# Mutating a nanobody against a Mesorhizobium lipoyl-binding domain

Target, a lipoyl-binding domain-containing protein from Mesorhizobium: MLMLEVRIPKMGASTVDVDLTKWHVSVGTSVVPGQILAEVESEKTNIEIEAETAGVVAEILVDEGAVTGVGTVICRIKTE

Starting nanobody, numbered sequentially along the chain: QVQLQESGGGLVQAGGSLRLSCAASRSIDDAVLSNWYRQPPGMQRELVATIFQTGALSYADSVKGRFTISRDRARNTVYLQMNSLKPEDTGVYYCNAFYVNPARRRLDDYWGQGTQVTVSS

In silico complex, binder last:
Amino acid sequence: MLMLEVRIPKMGASTVDVDLTKWHVSVGTSVVPGQILAEVESEKTNIEIEAETAGVVAEILVDEGAVTGVGTVICRIKTE
Amino acid sequence: QVQLQESGGGLVQAGGSLRLSCAASRSIDDAVLSNWYRQPPGMQRELVATIFQTGALSYADSVKGRFTISRDRARNTVYLQMNSLKPEDTGVYYCNAFYVNPARRRLDDYWGQGTQVTVSS
Repeated sequence: MLMLEVRIPKMGASTVDVDLTKWHVSVGTSVVPGQILAEVESEKTNIEIEAETAGVVAEILVDEGAVTGVGTVICRIKTE
Repeated sequence: QVQLQESGGGLVQAGGSLRLSCAASRSIDDAVLSNWYRQPPGMQRELVATIFQTGALSYADSVKGRFTISRDRARNTVYLQMNSLKPEDTGVYYCNAFYVNPARRRLDDYWGQGTQVTVSS
């Protein structure tokens, strides 16, 4: 079985801090490609982080409301 | 802590059938997914079948159409019905289940000790 990492994507050359504002899923949620996992905020721009693969949310590493950065693993998805 | 106990293995002739059982000490309705794996002699453990909490099923190509994973909520048990058995199906069969650990915000997995299946020609 495979664990896939979901990371905060690049959002511009100068972006350092990203707020994770909302989780739409929890550990144990089944997801499909395109399903919204979380909302993040950078320089007052809201970005929705989507699942790229089907699976089950296996771990959540960043709390709602936390300040984090580009490239941070925010959750792991268990795939078949 | 979740305990998983397999049963139903044994010696069977090619073409025969067996049903494996995996009894769980915690409600199987709480398992996010449950798996059967097998380990053939001298080989790595391989995934055979999955049942998700949603009821969705997945199978390895080598067993599709011959094996069926199912669950009985009243008996707190996951089954693997194995039909049309081949010598290649010989191995130790393990059940595995994943449960949410809210305190650690992750899935924890649990394994049984395994049950031997031997298919003779």

The target site ran along strand residues V56 to I60, with G28 and K78 on other strands and V27, D63 and E80 in loops. The nanobody's CDR3 paired backbone to backbone with target A58 and I60, while CDR1 and CDR2 reached target G28, V56 and E80.

Every structure and outcome here was computed, not measured. Each mutant was built on the best design so far, called the reference, and compared with it. Mutated positions always belong to the nanobody.

## Mutant 1: D to S at 29, A to R at 56, R to N at 105, D to E at 109

Of these four residues, only R105 had steady contacts. It lay against target I60, shared a backbone hydrogen bond with it, bonded to the V62 backbone and formed a salt bridge with D63. From what the model said, the set likely enhanced binding, and it became the reference.

N105 kept only the I60 contacts, while R56 gained a salt bridge with target E80. S29 and E109 made no lasting contact. The new charge pair may have outweighed the losses, but no mutation was isolated.

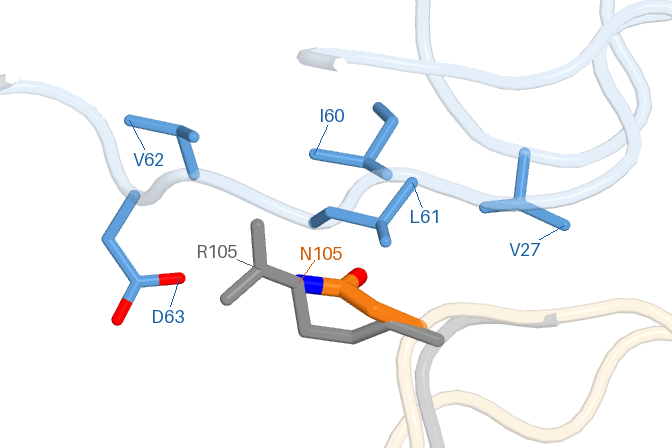
R to N at position 105 beside target I60, V62 and D63, with the old side chain gray, the new one orange and target residues blue. These views use one predicted model apiece and draw its polar contacts as dashes; the text counts only contacts that most of the models share.

## Mutant 2: R to S at 56, N to R at 105, R to S at 106

R56 had paired with target E80, N105 had held I60, and R106 had rested on E59. It seemed that these mutations left predicted affinity much lower.

S56 lost E80, and S106 only grazed the target. R105 recovered the D63 salt bridge but not the I60 backbone bond. Framework Y37 and L47 picked up target M1, which apparently could not offset losses in two loops.

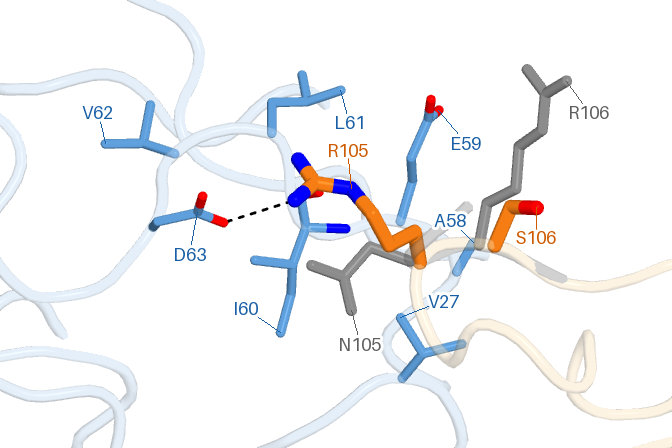
N to R at position 105 and R to S at position 106, near target E59, I60 and D63.

## Mutant 3: F to E at 98

F at position 98 had leaned on target K78. When E was introduced there, predicted binding improved, and the mutation was carried forward.

E98 still lay along K78 and added a salt bridge, a natural fit for a lysine. Elsewhere, E109 also paired with K78, S58 bonded to target E80, and L33 lost target V56. The gain could have come from the charge, from removing the bulky ring, or both.

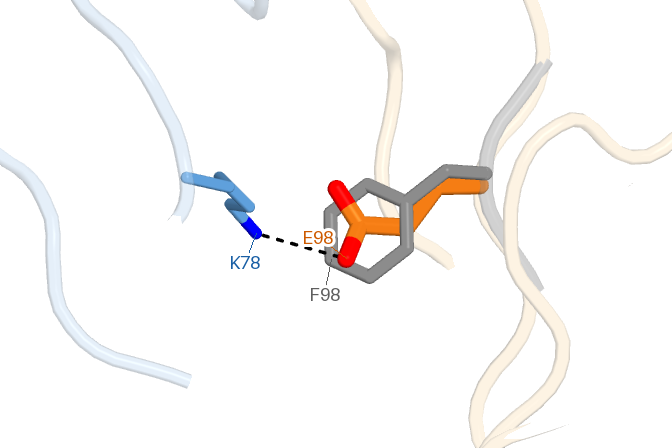
F to E at position 98, beside target K78.

## Mutant 4: V to T at 100

V100 had packed against target V27. Within the nanobody, changing V to T at position 100 did not appreciably alter predicted affinity, so the reference stayed.

T100 made the same contact. Threonine has nearly valine's shape, and this spot evidently tolerated a hydroxyl.

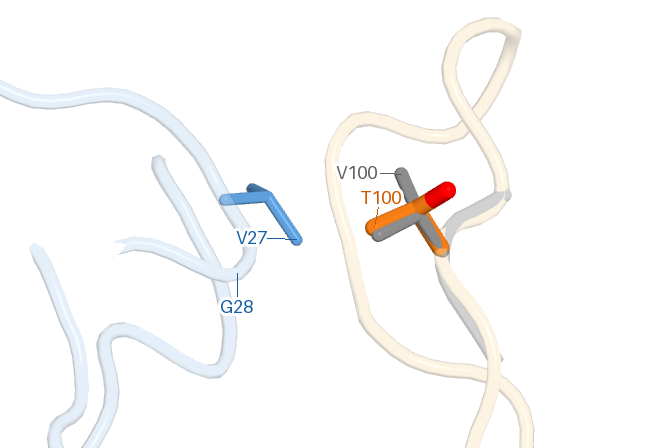
V to T at position 100, next to target V27 and G28.

## Mutant 5: E to A at 98

E98 had both packed and paired with target K78. The alanine mutant was set against the reference, and its predicted binding was about the same. E98 was retained.

A98 had no steady contact, but L33 now reached target V56 and K78, perhaps compensating. The salt bridge at 98 thus looked dispensable, and losing phenylalanine may have accounted for part of the earlier gain.

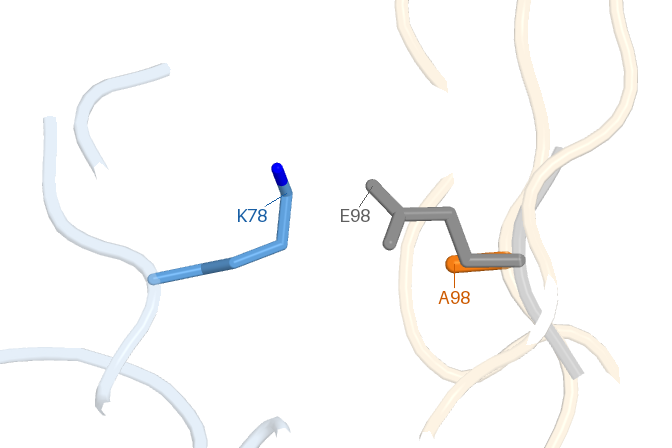
E to A at position 98, beside target K78.

## Mutant 6: V to F at 32, S to A at 58, L to V at 107

V32 had touched target G28, and S58 had hydrogen-bonded to E80. L107 had packed against target V27 and A58 and bonded to the A58 backbone. Relative to the reference, the trio greatly weakened the predicted association.

No reliable complex emerged, so there were no contacts to read. Crowding at 32, a missing hydroxyl at 58 and a shorter reach at 107 were all plausible causes.

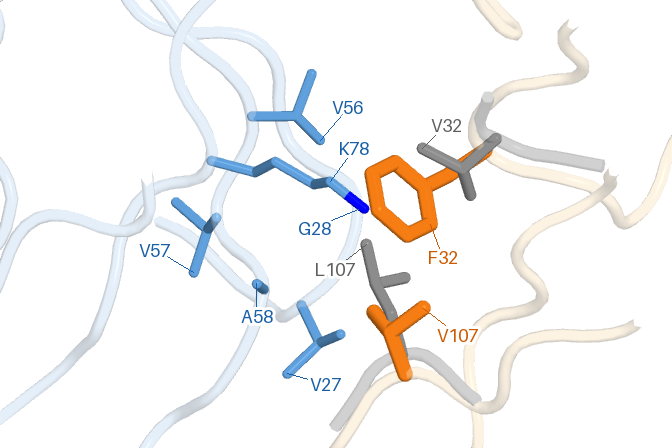
L to V at position 107 and V to F at position 32, around target V27, G28 and A58.

## Mutant 7: L to F at 33, F to G at 52, S to G at 58, E to D at 98

L33 had contacted target M1, and F52 both M1 and V56. S58 had bonded to target E80, and E98 to K78. According to the model, this combination likely diminished binding.

F33 reached M1, V56 and K78, and D98 kept the salt bridge. However, G52 lost its contacts, G58 only brushed E80, and V32 left target G28. Stripping two CDR2 side chains probably cost more than F33 added.

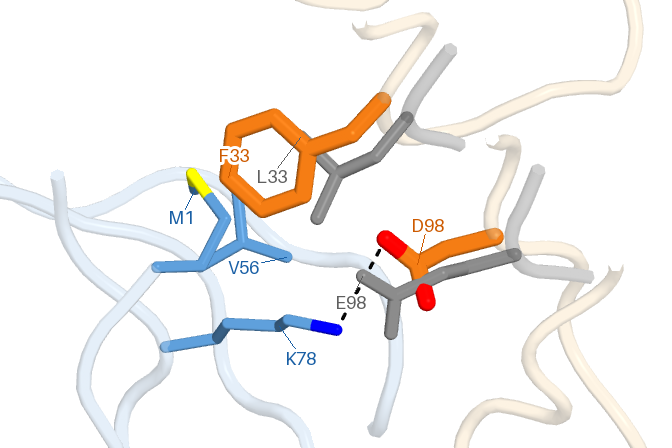
L to F at position 33 and E to D at position 98, with target M1, V56 and K78.

## Mutant 8: N to V at 105

N105 had lain against target I60 and shared a backbone bond with it. Valine appeared to leave predicted affinity lower.

The backbone bond survived, but the packing on I60 did not. Although valine is more hydrophobic, its early branching may have fitted this position poorly.

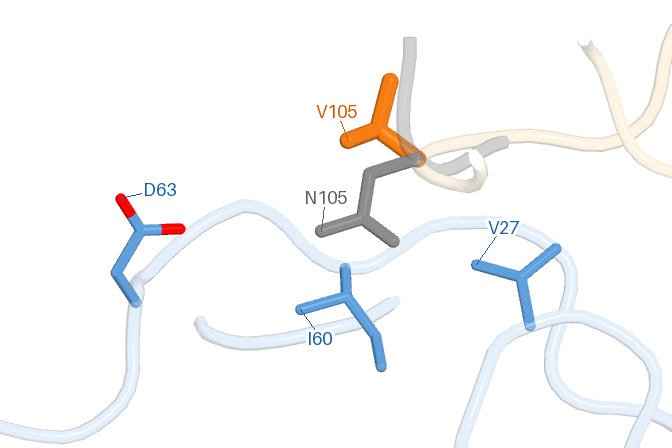
N to V at position 105, near target V27, I60 and D63.

## Mutant 9: L to F at 107

L107 had sat against target V27 and A58, pairing with the A58 backbone. When phenylalanine was introduced, predicted binding declined sharply.

The model could not place the nanobody with confidence. This single mutation showed that hydrophobicity alone was insufficient at 107. The ring was probably too large or rigid to fit while the backbones stayed paired.

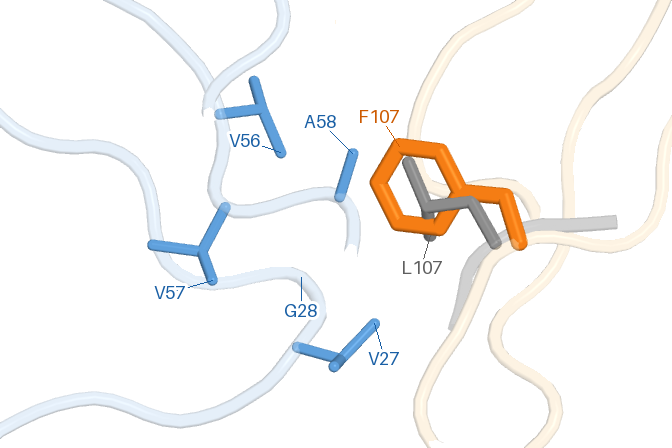
L to F at position 107, among target V27, G28, V56 and A58.

## Mutant 10: E to Y at 98, N to W at 105, R to K at 106

These CDR3 residues had contacted target K78, I60 and E59, respectively. Together, the changes greatly decreased the nanobody's predicted affinity.

No dependable binding mode was found. Two large aromatics may have crowded the loop, though a contribution from K106 could not be excluded.

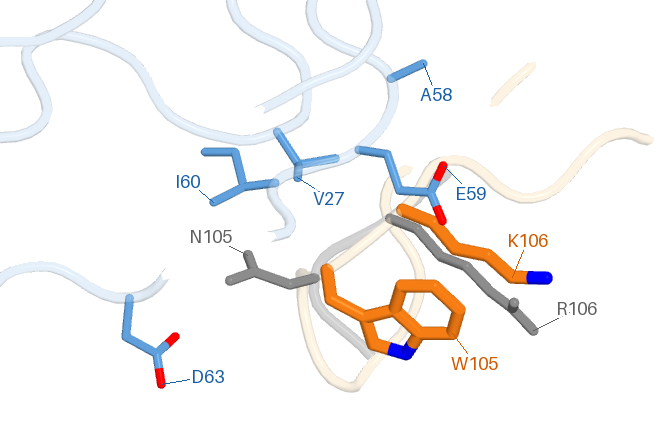
N to W at position 105 and R to K at position 106, near target E59, I60 and D63.

## Mutant 11: N to S at 35, R to T at 56, L to Q at 107

N35 had only grazed target M1, R56 had paired with E80, and L107 had held V27 and A58. Set against the reference, this mutant was far inferior in predicted binding.

Its placement was uncertain. Glutamine put a polar amide at a hydrophobic contact, and threonine could not form the E80 salt bridge, so either might have hurt.

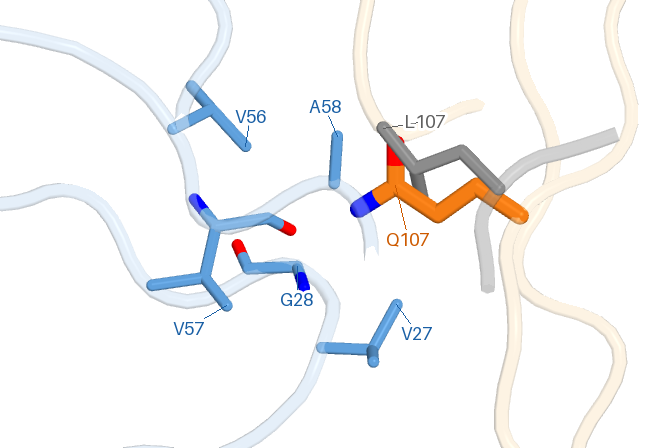
L to Q at position 107 near target V27 and A58, with the mutant laid onto the reference's pose.

## Mutant 12: L to Y at 33, S to R at 58, E to S at 98, L to P at 107

L33 had touched target M1, S58 had bonded to E80, E98 had paired with K78, and L107 had held V27 and A58. Relative to the reference, these mutations severely weakened the modelled association.

There was no trustworthy pose. Proline lacks a backbone NH and suits strand pairing poorly, making it a suspect, but three other mutations came with it.

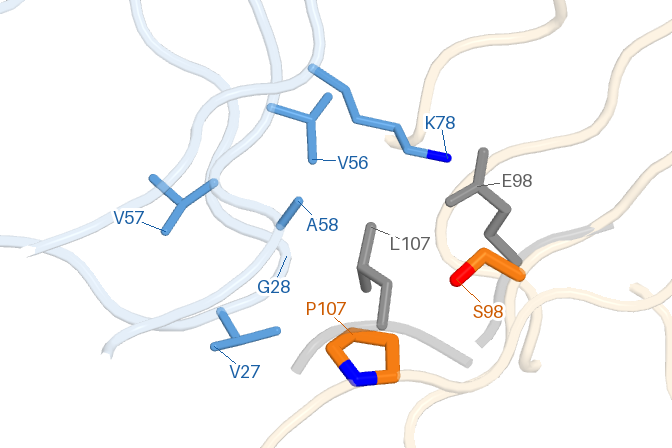
L to P at position 107 and E to S at position 98 near target V27, A58 and K78, superposed on the reference's pose.

## Mutant 13: L to I at 33, V to T at 100, R to I at 106, L to V at 107

The original residues had rested on target M1 (L33), V27 (V100), E59 (R106), and V27 and A58 (L107). From what the model said, this set likely diminished binding by a wide margin.

The complex could not be modelled confidently. T100 had been neutral alone, which pointed toward the other three. Adjacent beta-branched residues at 106 and 107 may have spoiled the fit along the target strand.

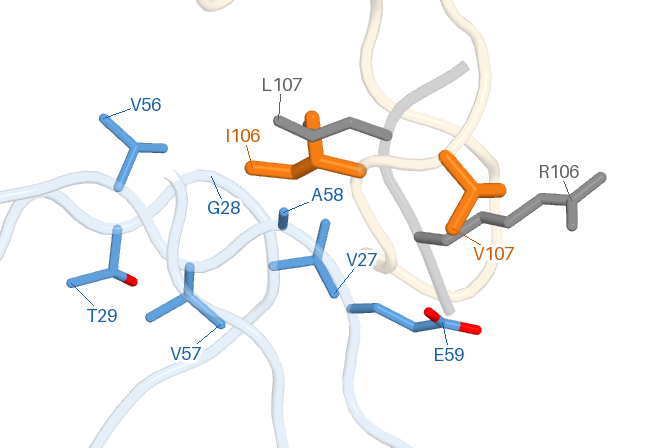
L to V at position 107 and R to I at position 106 near target V27, A58 and E59, overlaid on the reference's pose.

## Mutant 14: F to H at 52, S to N at 58, L to V at 107, E to T at 109

F52 had covered target M1 and V56, S58 had bonded to E80, L107 had held V27 and A58, and E109 had paired with K78. The replacements seemed to leave predicted affinity far lower.

Again no convincing pose appeared. Every mutant carrying V107 had behaved this way, which implicated it, although it was never tested alone.

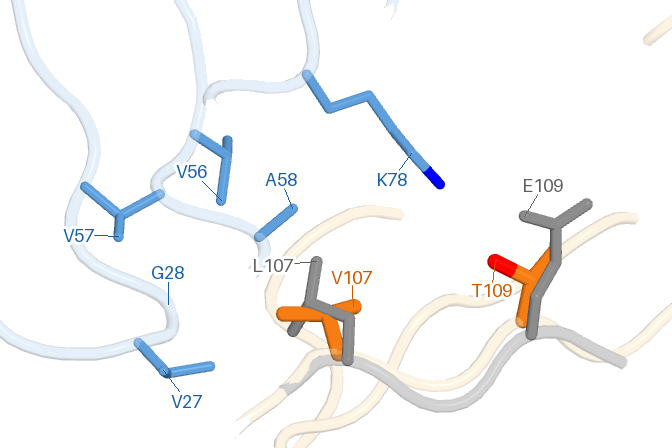
L to V at position 107 and E to T at position 109, with target V27, A58 and K78.

## Mutant 15: L to I at 33, E to L at 98, N to R at 105, R to T at 106

These positions had contacted target M1, K78, I60 and E59, in that order. When the four mutations were introduced, predicted binding fell steeply.

I33 reached M1, V56 and K78. L98 still touched K78, but both salt bridges to it vanished, including that of E109. R105 traded I60 for D63, and T106 lost E59, echoing mutant 2. Since R105 had bonded to I60 in the starting design, losing R106 may have helped loosen the pairing.

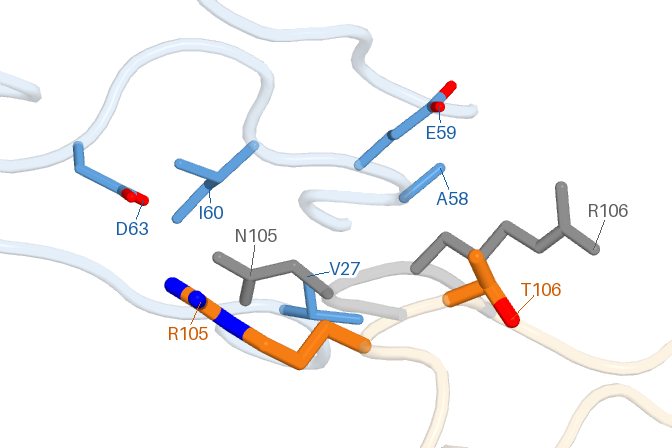
N to R at position 105 and R to T at position 106, along target E59, I60 and D63.

## Mutant 16: L to I at 33, N to S at 35, V to I at 100

L33 had packed against target M1, N35 had skimmed it, and V100 had contacted V27. These changes increased the nanobody's predicted affinity and were carried forward.

I33 spanned target M1, V56 and K78, I100 stayed on V27, and S35 remained marginal. Broader hydrophobic packing with the CDR3 pairing intact was a reasonable explanation, though the credit could not be divided.

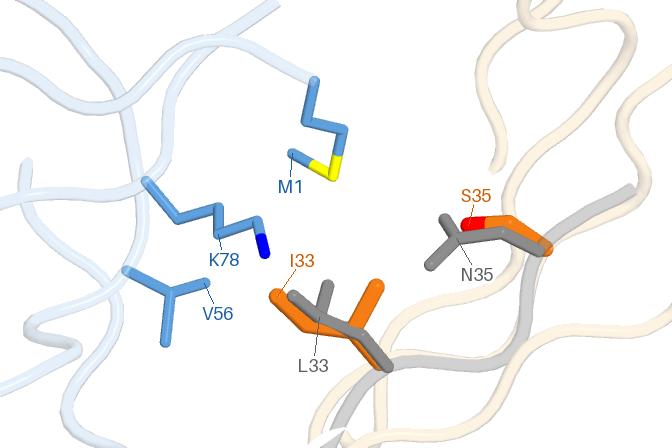
L to I at position 33 and N to S at position 35, with target M1, V56 and K78.

## Mutant 17: S to D at 35

S35 had made only glancing contact with target M1. Set against the reference, the aspartate mutant was inferior in predicted binding.

D35 touched M1 just as lightly, so the contacts did not explain the result. A partly buried charge was one possibility.

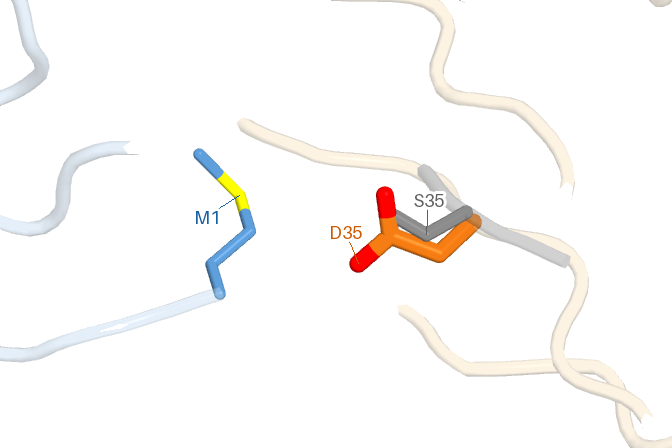
S to D at position 35, near target M1.

## The best design and what the target wanted

Mutant 16 was the overall best, with a confidently modelled interface and much better predicted binding than the start. It carried S29, I33, S35, R56, E98, I100, N105 and E109.

Final sequence: QVQLQESGGGLVQAGGSLRLSCAASRSISDAVISSWYRQPPGMQRELVATIFQTGRLSYADSVKGRFTISRDRARNTVYLQMNSLKPEDTGVYYCNAEYINPARNRLDEYWGQGTQVTVSS

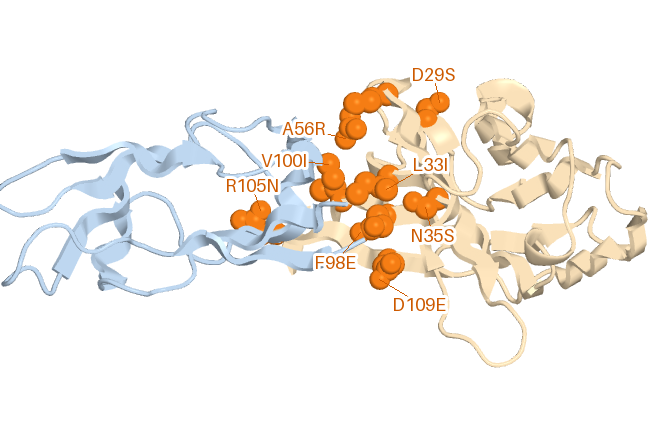
The final complex, with the target pale blue, the nanobody pale orange and side chains that differ from the start as orange spheres.

The predictions favored a CDR3 paired with the target backbone at A58 and I60. Leucine at 107, against target V27 and A58, looked especially important: every mutant replacing it lost a reliable pose, though only phenylalanine was tried alone. Asparagine beat valine at 105, and R106 on target E59 was replaced only in mutants that fared far worse.

Around that core, the models favored hydrophobic I33 and F52 over target M1 and V56, V32 on G28, and a modest branched side chain at 100 on V27. Framework Y37 bonded to the M1 backbone. R56 and S58 complemented target E80, while E98 and E109 complemented K78, although alanine served about equally well at 98. The predictions argued against aromatics at 98 or 107, stripping CDR2 to glycine, giving up the I60 backbone bond for a D63 salt bridge, and aspartate at 35.